# Nanobody mutations at the surface of a Streptosporangiales monooxygenase family protein

The target is an antibiotic biosynthesis monooxygenase family protein from Streptosporangiales.

Target sequence: MIAVTRFTVPAEEAESFTGQARSVLTALETMPGHDGGRLARAMDDQDLWLMITEWEGAGFYRRALSNFEVRMAILPLMTYMINEPGAYEPV

Starting nanobody, numbered sequentially along the chain: DVQLVESGGGVVQPGGSLRLSCVASGYTVGANGVGWYRQAPGKEREKVAHIFPFGLTEYADSAKGRFTISRDESKNTVYLQMNSLRPEDTAAYYCRALVQSLRRFYWGQGTLVTVSS

Backbone model:
Amino acid sequence: MIAVTRFTVPAEEAESFTGQARSVLTALETMPGHDGGRLARAMDDQDLWLMITEWEGAGFYRRALSNFEVRMAILPLMTYMINEPGAYEPV
Amino acid sequence: DVQLVESGGGVVQPGGSLRLSCVASGYTVGANGVGWYRQAPGKEREKVAHIFPFGLTEYADSAKGRFTISRDESKNTVYLQMNSLRPEDTAAYYCRALVQSLRRFYWGQGTLVTVSS
């Protein structure tokens, strides 16, 4: 299972955002079923960012999002989140 | 066109109250996150409060317990109720929204708040 979240981040906020996003990846790393995670910036749009994580299944991902430490780490990022589908099944 | 318009700023004595309004056009406040920011002369702009589409609110430490962010979807408006105002709250106050359909932040023009004796 693949989770993708995209963000719009003004350039002057990028340093703070990067630190906050890495904290989310660190918190998710400790969760059962976690198989990887990356933070990336779009090459053609410097305000566009992507977080991609991989999970053994959708249930593991949903339980990870319910964890208090994970939820607290995500909260600062929510102002930048693009509202779109983010859960994907590999084909 | 997306537009945010702040109002409700003014001059008030320490301990007083003001309510700021941010009226949106070109998007729906219920579908987008909206935040209040302020900038004092010679200072960097700082977040004061934020309200998310699902109603969760977030405050800067300097605002907690004194300021309340709320919204009225029927008027397409976000409010900042500021109580127990102090001279250090003197600043230009701006609202900002992430407009999801455009994937872009928009700012209002600002409204001036002056807290002095």

All structures and effects on binding described here are computed estimates that have not been tested experimentally.

## 1. E58Q

The first round mutates the binder's Glu58, in CDR2, which only grazes target Leu75. Predicted affinity after E58Q improves, and the variant becomes the reference, the best design so far. Gln58 brushes target Leu75 and Pro76. Such faint contacts explain little, although a neutral amide may sit more comfortably than a charge beside these nonpolar residues.

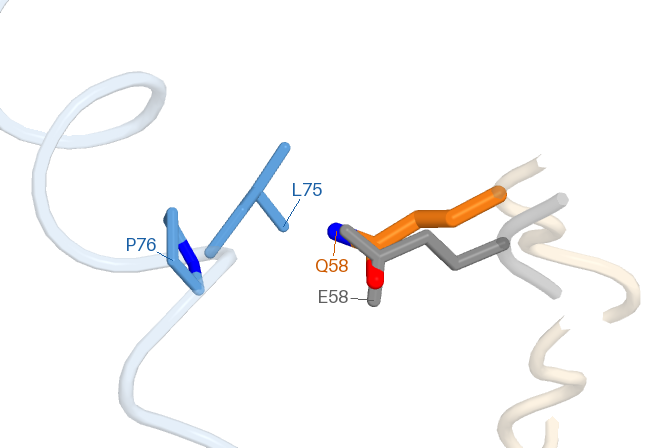
E58Q beside target Leu75 and Pro76, with the old side chain in gray, the new one in orange and target residues in blue. Only one of the repeated predictions is pictured each time, with dashes for its possible hydrogen bonds; a bond that most other predictions lack is treated as absent in the text.

## 2. L98V+F105V

In the binder's CDR3, Leu98 rests against target Thr8 and Tyr80, and Phe105 covers Thr8, Pro10 and Tyr80. The L98V+F105V variant shows much poorer predicted binding and is discarded. No reliable complex emerges. The valines are probably too short to fill this shared patch, but their effects cannot be separated.

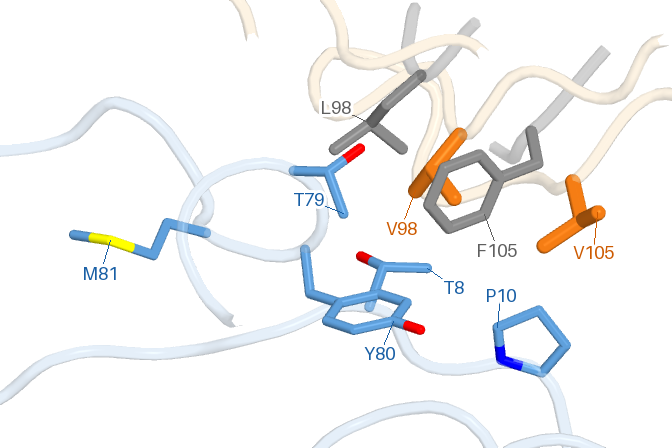
L98V+F105V near target Thr8, Pro10 and Tyr80.

## 3. L98H

The binder's Leu98, lying against target Thr8 and Tyr80, now changes alone. For L98H, predicted binding is higher, and the reference is updated. His98 keeps that packing and adds hydrogen bonds to target Thr8 and the Thr79 backbone. Binder His50 and Phe52 settle against Thr79, while binder Asn32 loses its contacts with target residues 78, 79 and 81. The imidazole appears to suit a pocket offering both packing and polar partners.

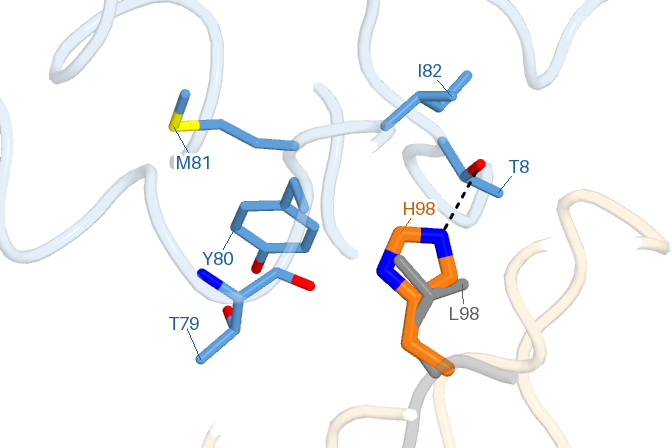
L98H among target Thr8, Thr79 and Tyr80.

## 4. H98N

Asparagine replaces the binder's His98, which engages target Thr8, Thr79 and Tyr80. Judged against the reference, H98N confers diminished predicted binding, so histidine stays. Asn98 retains only the hydrogen bond to the Thr79 backbone. Polarity without the ring's reach and surface seems insufficient.

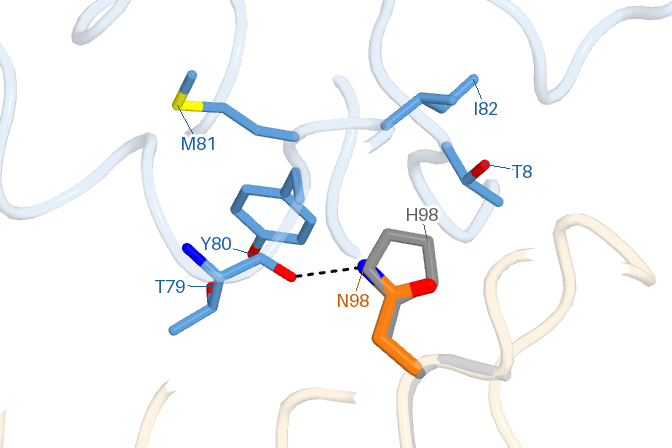
H98N among target Thr8, Thr79 and Tyr80.

## 5. F105D

This round puts aspartate in place of binder Phe105, which spans target Thr8, Pro10 and Tyr80. F105D is predicted to reduce binding sharply and is rejected. The variant has no dependable docked structure. A short carboxylate presumably cannot replace the ring's packing, and would be costly to bury near target Glu13.

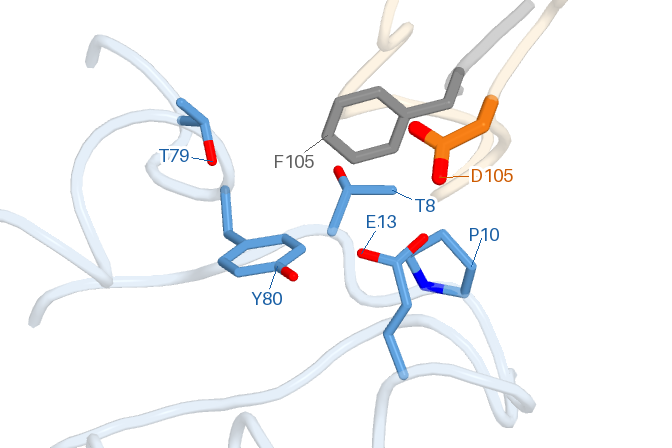
F105D laid onto the earlier design's pose, near target Thr8, Pro10, Glu13 and Tyr80.

## 6. R96Y+F105L

Binder Arg96, in CDR3, forms a salt bridge with target Glu13, while Phe105 lies over target Thr8, Pro10 and Tyr80. Predicted affinity after R96Y+F105L falls steeply, leaving the reference unchanged. The binding mode becomes uncertain. Tyrosine cannot supply the positive charge and leucine lacks the flat ring, so either mutation could be responsible.

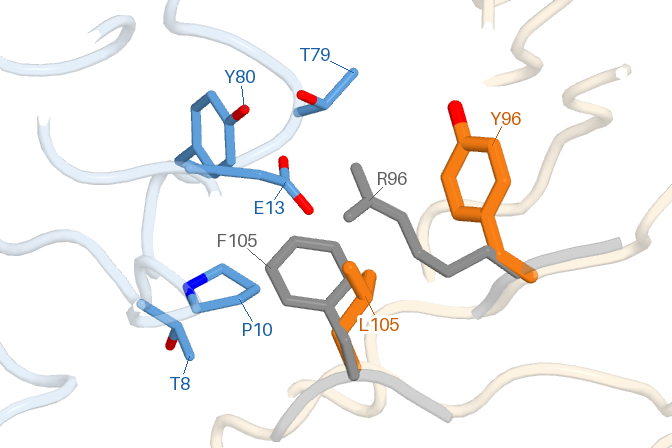
R96Y+F105L laid onto the earlier design's pose, near target Pro10, Glu13 and Tyr80.

## 7. F52H+R104Y

The binder's Phe52, in CDR2, leans on target Met78 and Thr79, whereas its Arg104, in CDR3, merely skims target Thr8. The F52H+R104Y variant shows poorer predicted binding and is set aside. His52 keeps Met78 but loses Thr79, and Tyr104 remains peripheral. Reduced packing at position 52 is a plausible cause, though this pair does not isolate it.

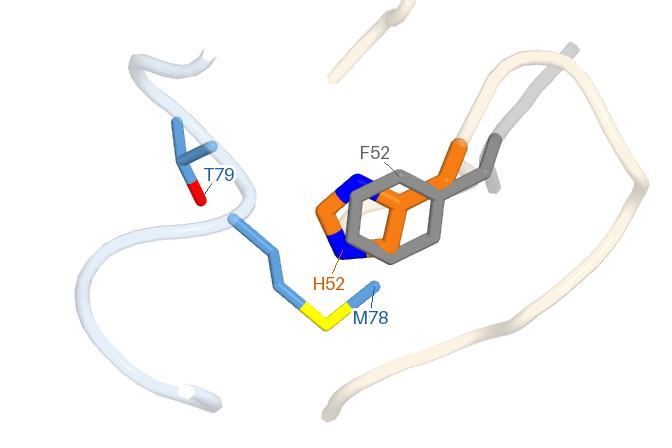
F52H, from the paired variant, beside target Met78 and Thr79.

## 8. F52Q

Here only binder Phe52 changes, at its contact with target Met78 and Thr79. For F52Q, modelled binding is lower, and phenylalanine is retained. Gln52 reaches only Met78. Binder His50 gains a hydrogen bond to Thr79 and binder Gln58 closes on target Leu75, but these apparently cannot compensate for the broad hydrophobic ring.

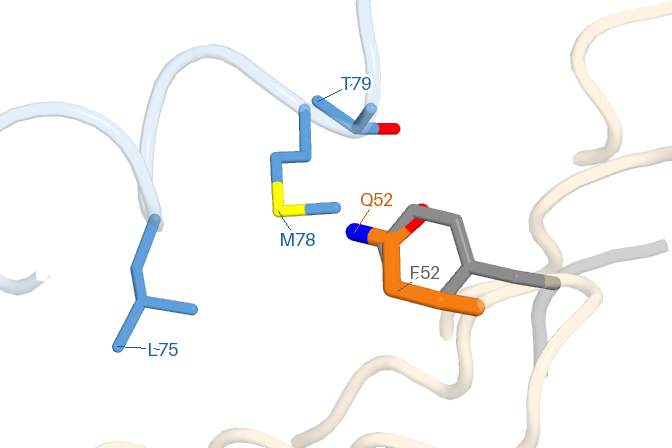
F52Q near target Leu75, Met78 and Thr79.

## 9. F52L+Q100W

Binder Phe52, against target Met78 and Thr79, is mutated together with Gln100, a CDR3 residue hydrogen-bonded to the backbone of target Met81 and Asn83. Relative to the reference, F52L+Q100W weakens predicted binding and is dropped. Leu52 preserves the contacts of phenylalanine, while Trp100 exchanges the hydrogen bonds for packing against target Ile82 and Asn83. Leaving that backbone unpaired may explain the decline, although leucine could contribute.

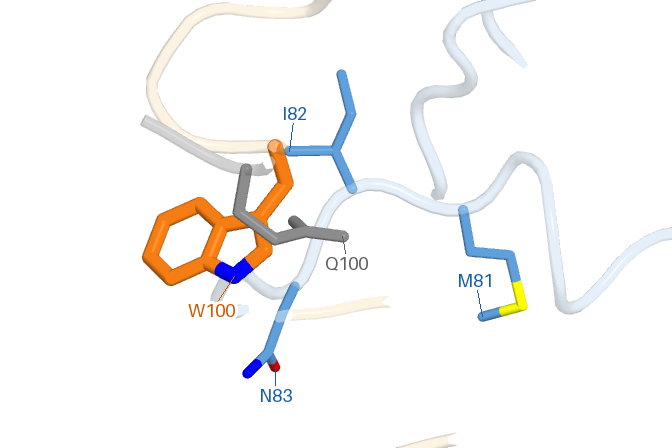
Q100W, from the paired variant, beside target Met81, Ile82 and Asn83.

## 10. F105Y

A hydroxyl is added to binder Phe105, the ring over target Thr8, Pro10 and Tyr80. F105Y is expected to reduce binding greatly and is not kept. Tyr105 forms hydrogen bonds to the backbone of target Thr8 and Thr79 but loses Tyr80. The longer side chain may displace the ring from its seat, at a cost the new bonds do not repay.

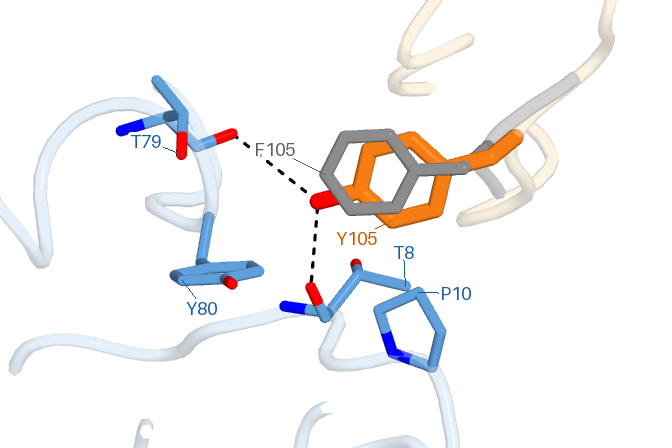
F105Y among target Thr8, Pro10, Thr79 and Tyr80.

## 11. R96K

Lysine replaces binder Arg96, the salt-bridge partner of target Glu13. Computed affinity after R96K is greatly reduced, so arginine remains. Lys96 still pairs with Glu13, and the contacts therefore do not explain the loss. The broader guanidinium group may offer a geometry that lysine cannot reproduce.

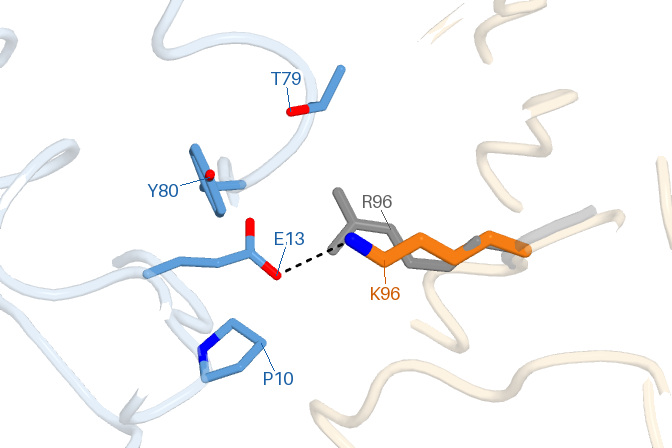
R96K near target Glu13 and Tyr80.

## 12. F52Y+Q58E+R96K+F105V

In the binder, Phe52 meets target Met78 and Thr79, Gln58 grazes those residues and Leu75, Arg96 pairs with target Glu13, and Phe105 covers the target's Pro10 patch. The F52Y+Q58E+R96K+F105V variant shows far poorer predicted binding and is discarded. It yields no credible pose. The variant includes the unfavorable Lys96 and undoes round 1, so it says little about Tyr52 itself.

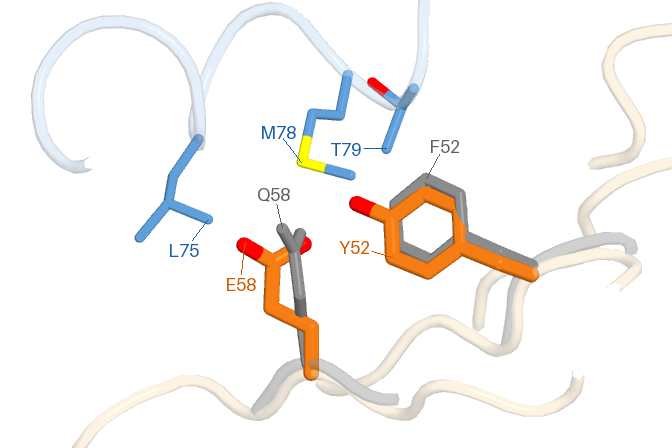
F52Y and Q58E laid onto the earlier design's pose, near target Leu75, Met78 and Thr79.

## 13. H98L+Q100S

Binder His98 engages target Thr8, Thr79 and Tyr80, and binder Gln100 bonds to the backbone of target Met81 and Asn83. For H98L+Q100S, predicted binding is lower, and the reference stands. Leu98 packs without hydrogen bonding, while Ser100 touches Asn83 and bonds to its backbone. Binder Asn32 regains its contacts as binder His50 leaves Thr79. This largely reverses round 3, which could account for the decline without implicating serine.

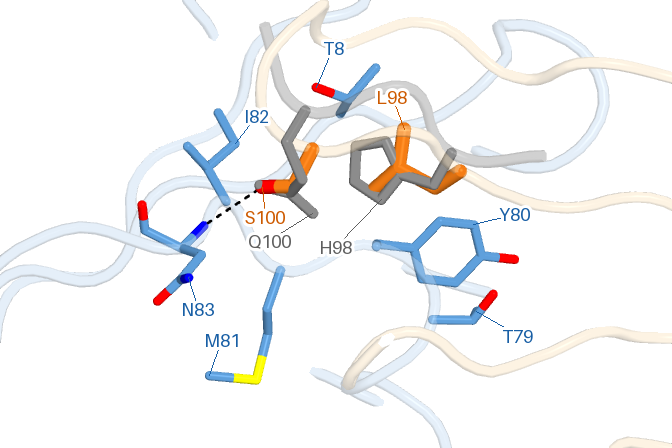
H98L+Q100S near target Thr8, Tyr80, Met81 and Asn83.

## 14. G33I+F54G+Q100S+F105H

Binder Gly33 (CDR1) and Phe54 (CDR2) have no persistent target contact. Its Gln100 bonds to the backbone of target Met81 and Asn83, and its Phe105 covers target Thr8, Pro10 and Tyr80. Judged against the reference, G33I+F54G+Q100S+F105H confers greatly improved predicted binding, and all four mutations are carried forward.

Ile33 now presses against target Thr79, Gly54 makes no lasting contact, and Ser100 holds Asn83. His105 bonds to the Thr8 backbone while, unlike tyrosine, preserving the packing of phenylalanine. Elsewhere in the binder, framework Lys47 bonds to Thr79 and the target Pro76 backbone, and His98 bonds to the Met81 backbone. The gain may reflect this closer overall fit, and cannot be assigned to any one mutation.

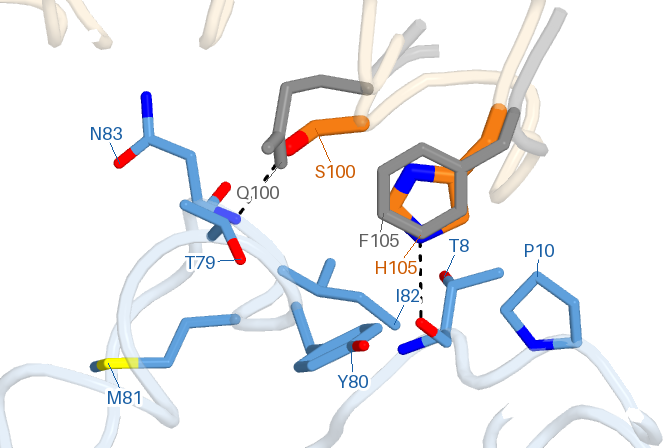
F105H and Q100S near target Thr8, Pro10, Tyr80 and Asn83.

## 15. R103P

The binder's Arg103, in CDR3, lies along target Ile82, close to the like charge of target Arg6. R103P is predicted to reduce binding severely and is rejected. The complex can no longer be modelled with confidence. Any relief from repulsion is probably outweighed by lost packing or by proline's constraint on the loop backbone.

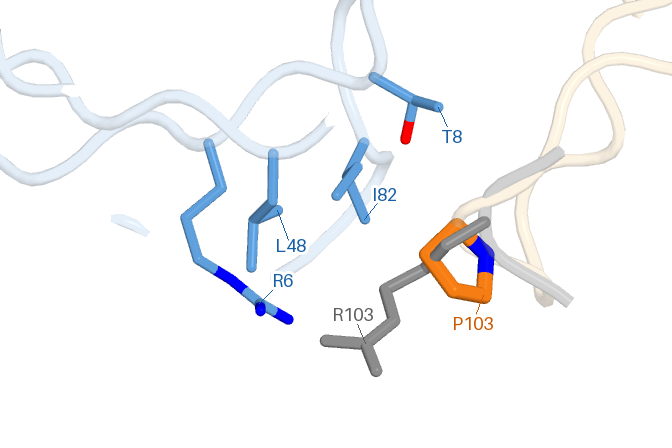
R103P near target Arg6, Leu48 and Ile82.

## 16. V34T+L56Y

Binder Val34, in CDR1, has no stable target contact, and binder Leu56, in CDR2, just reaches target Met78. Predicted affinity after V34T+L56Y improves, making this the new reference. Tyr56 rests fully against Met78, Thr34 still makes no steady contact, and binder Arg103 gains a salt bridge with target Asp45. Aromatic packing against methionine is a likely contributor, though an indirect effect of Thr34 is possible.

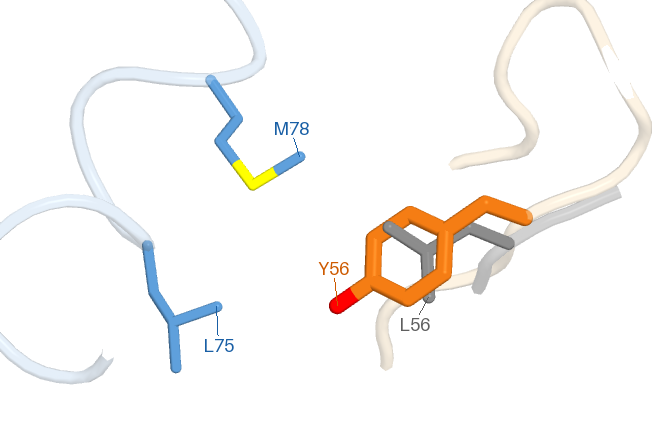
L56Y, from the paired variant, beside target Leu75 and Met78.

## 17. H98L

Binder His98 now contacts target Thr8, Tyr80, Met81 and Ile82, with hydrogen bonds to Thr8 and the backbone of Thr79 and Met81. The H98L variant shows much poorer predicted binding, so histidine is kept. Leu98 retains only Tyr80, and binder Arg103 loses target Asp45 and Leu48. This single mutation suggests that His98 both anchors CDR3 and helps position the rest of the loop.

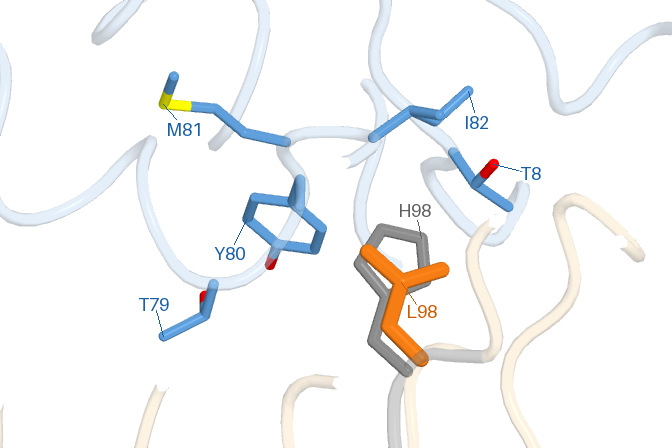
H98L among target Thr8, Thr79, Tyr80, Met81 and Ile82.

## 18. S100D

Aspartate replaces binder Ser100, which touches target Asn83 and bonds to its backbone. For S100D, expected binding is lower, and serine stays. Asp100 keeps the backbone bond but shifts its packing to target Ile82. A charge beside that hydrophobic residue, and near the target's acidic Glu84, may be unfavorable.

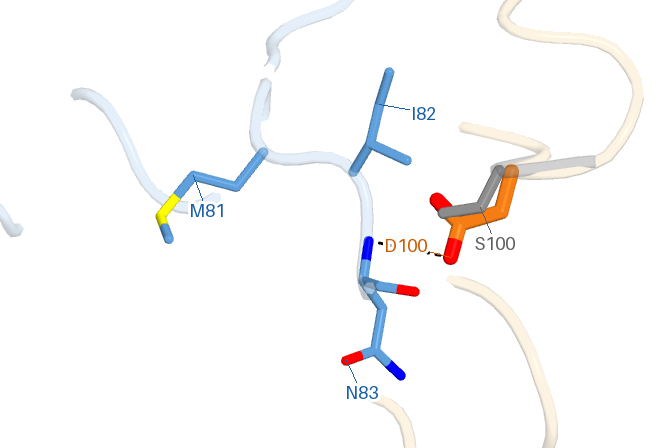
S100D beside target Ile82 and Asn83.

## 19. Y56L+Q58D+S100N+H105F

In the binder, Tyr56 rests on target Met78, Gln58 skims target Leu75, Met78 and Thr79, Ser100 holds target Asn83, and His105 covers the target's Pro10 patch while bonding to the Thr8 backbone. Relative to the reference, Y56L+Q58D+S100N+H105F diminishes predicted binding and is not adopted.

Leu56 and Asn100 keep their predecessors' partners, Asp58 brushes only Leu75, and Phe105 packs without the hydrogen bond. Binder Lys47 loses target Pro76 and Thr79, although binder His50 and Arg96 gain bonds to Thr79. The lost polar contacts and added charge are both possible causes.

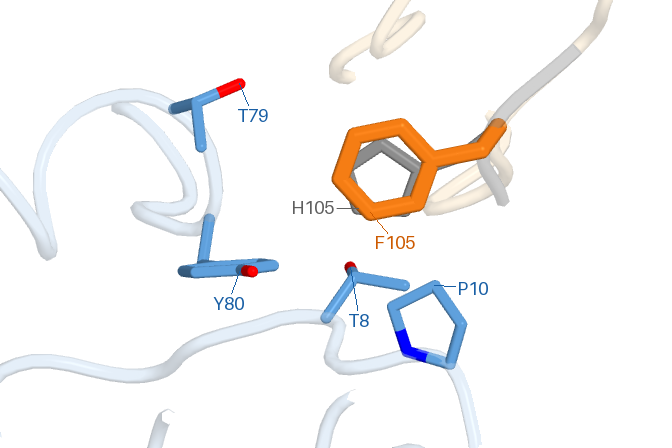
H105F, from the combined variant, among target Thr8, Pro10 and Tyr80.

## The resulting design and what the target favors

The best design is the reference from round 16, carrying G33I+V34T+F54G+L56Y+E58Q+L98H+Q100S+F105H. Its interface is modelled with confidence, and its predicted binding is far better than that of the starting nanobody.

Final sequence: DVQLVESGGGVVQPGGSLRLSCVASGYTVGANITGWYRQAPGKEREKVAHIFPGGYTQYADSAKGRFTISRDESKNTVYLQMNSLRPEDTAAYYCRAHVSSLRRHYWGQGTLVTVSS

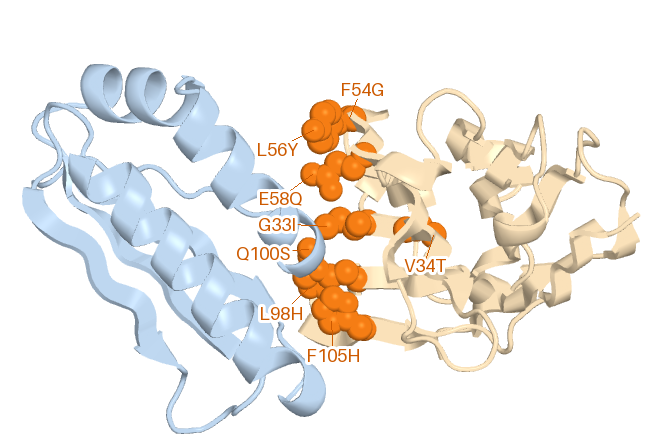
The whole final complex, with the target in pale blue, the binder in pale orange and side chains that differ from the start as orange spheres.

The predictions favor a CDR3 that combines packing with hydrogen bonding around target Thr8, Pro10 and Thr79 to Ile82. Histidine at binder position 98 is the best-supported choice. Position 105 appears to need a compact aromatic ring, with histidine present in the best design and phenylalanine tolerated. Arginine is preferred at 96, opposite target Glu13, and at 103, where it reaches target Asp45, Leu48 and Ile82. A neutral polar residue at 100 suits the target Asn83 backbone.

On the target helix bearing Met78 and Thr79, the models favor hydrophobic cover from binder Phe52, supported by Ile33, His50, Tyr56 and the hydrogen bonds of Lys47, although these supporting residues are not tested individually. The predictions argue against acidic residues at binder positions 58, 100 and 105, leucine or asparagine at 98, glutamine at 52 and proline at 103. Even the conservative mutations R96K and F105Y are strongly disfavored, which suggests that side-chain shape matters here as much as chemical class.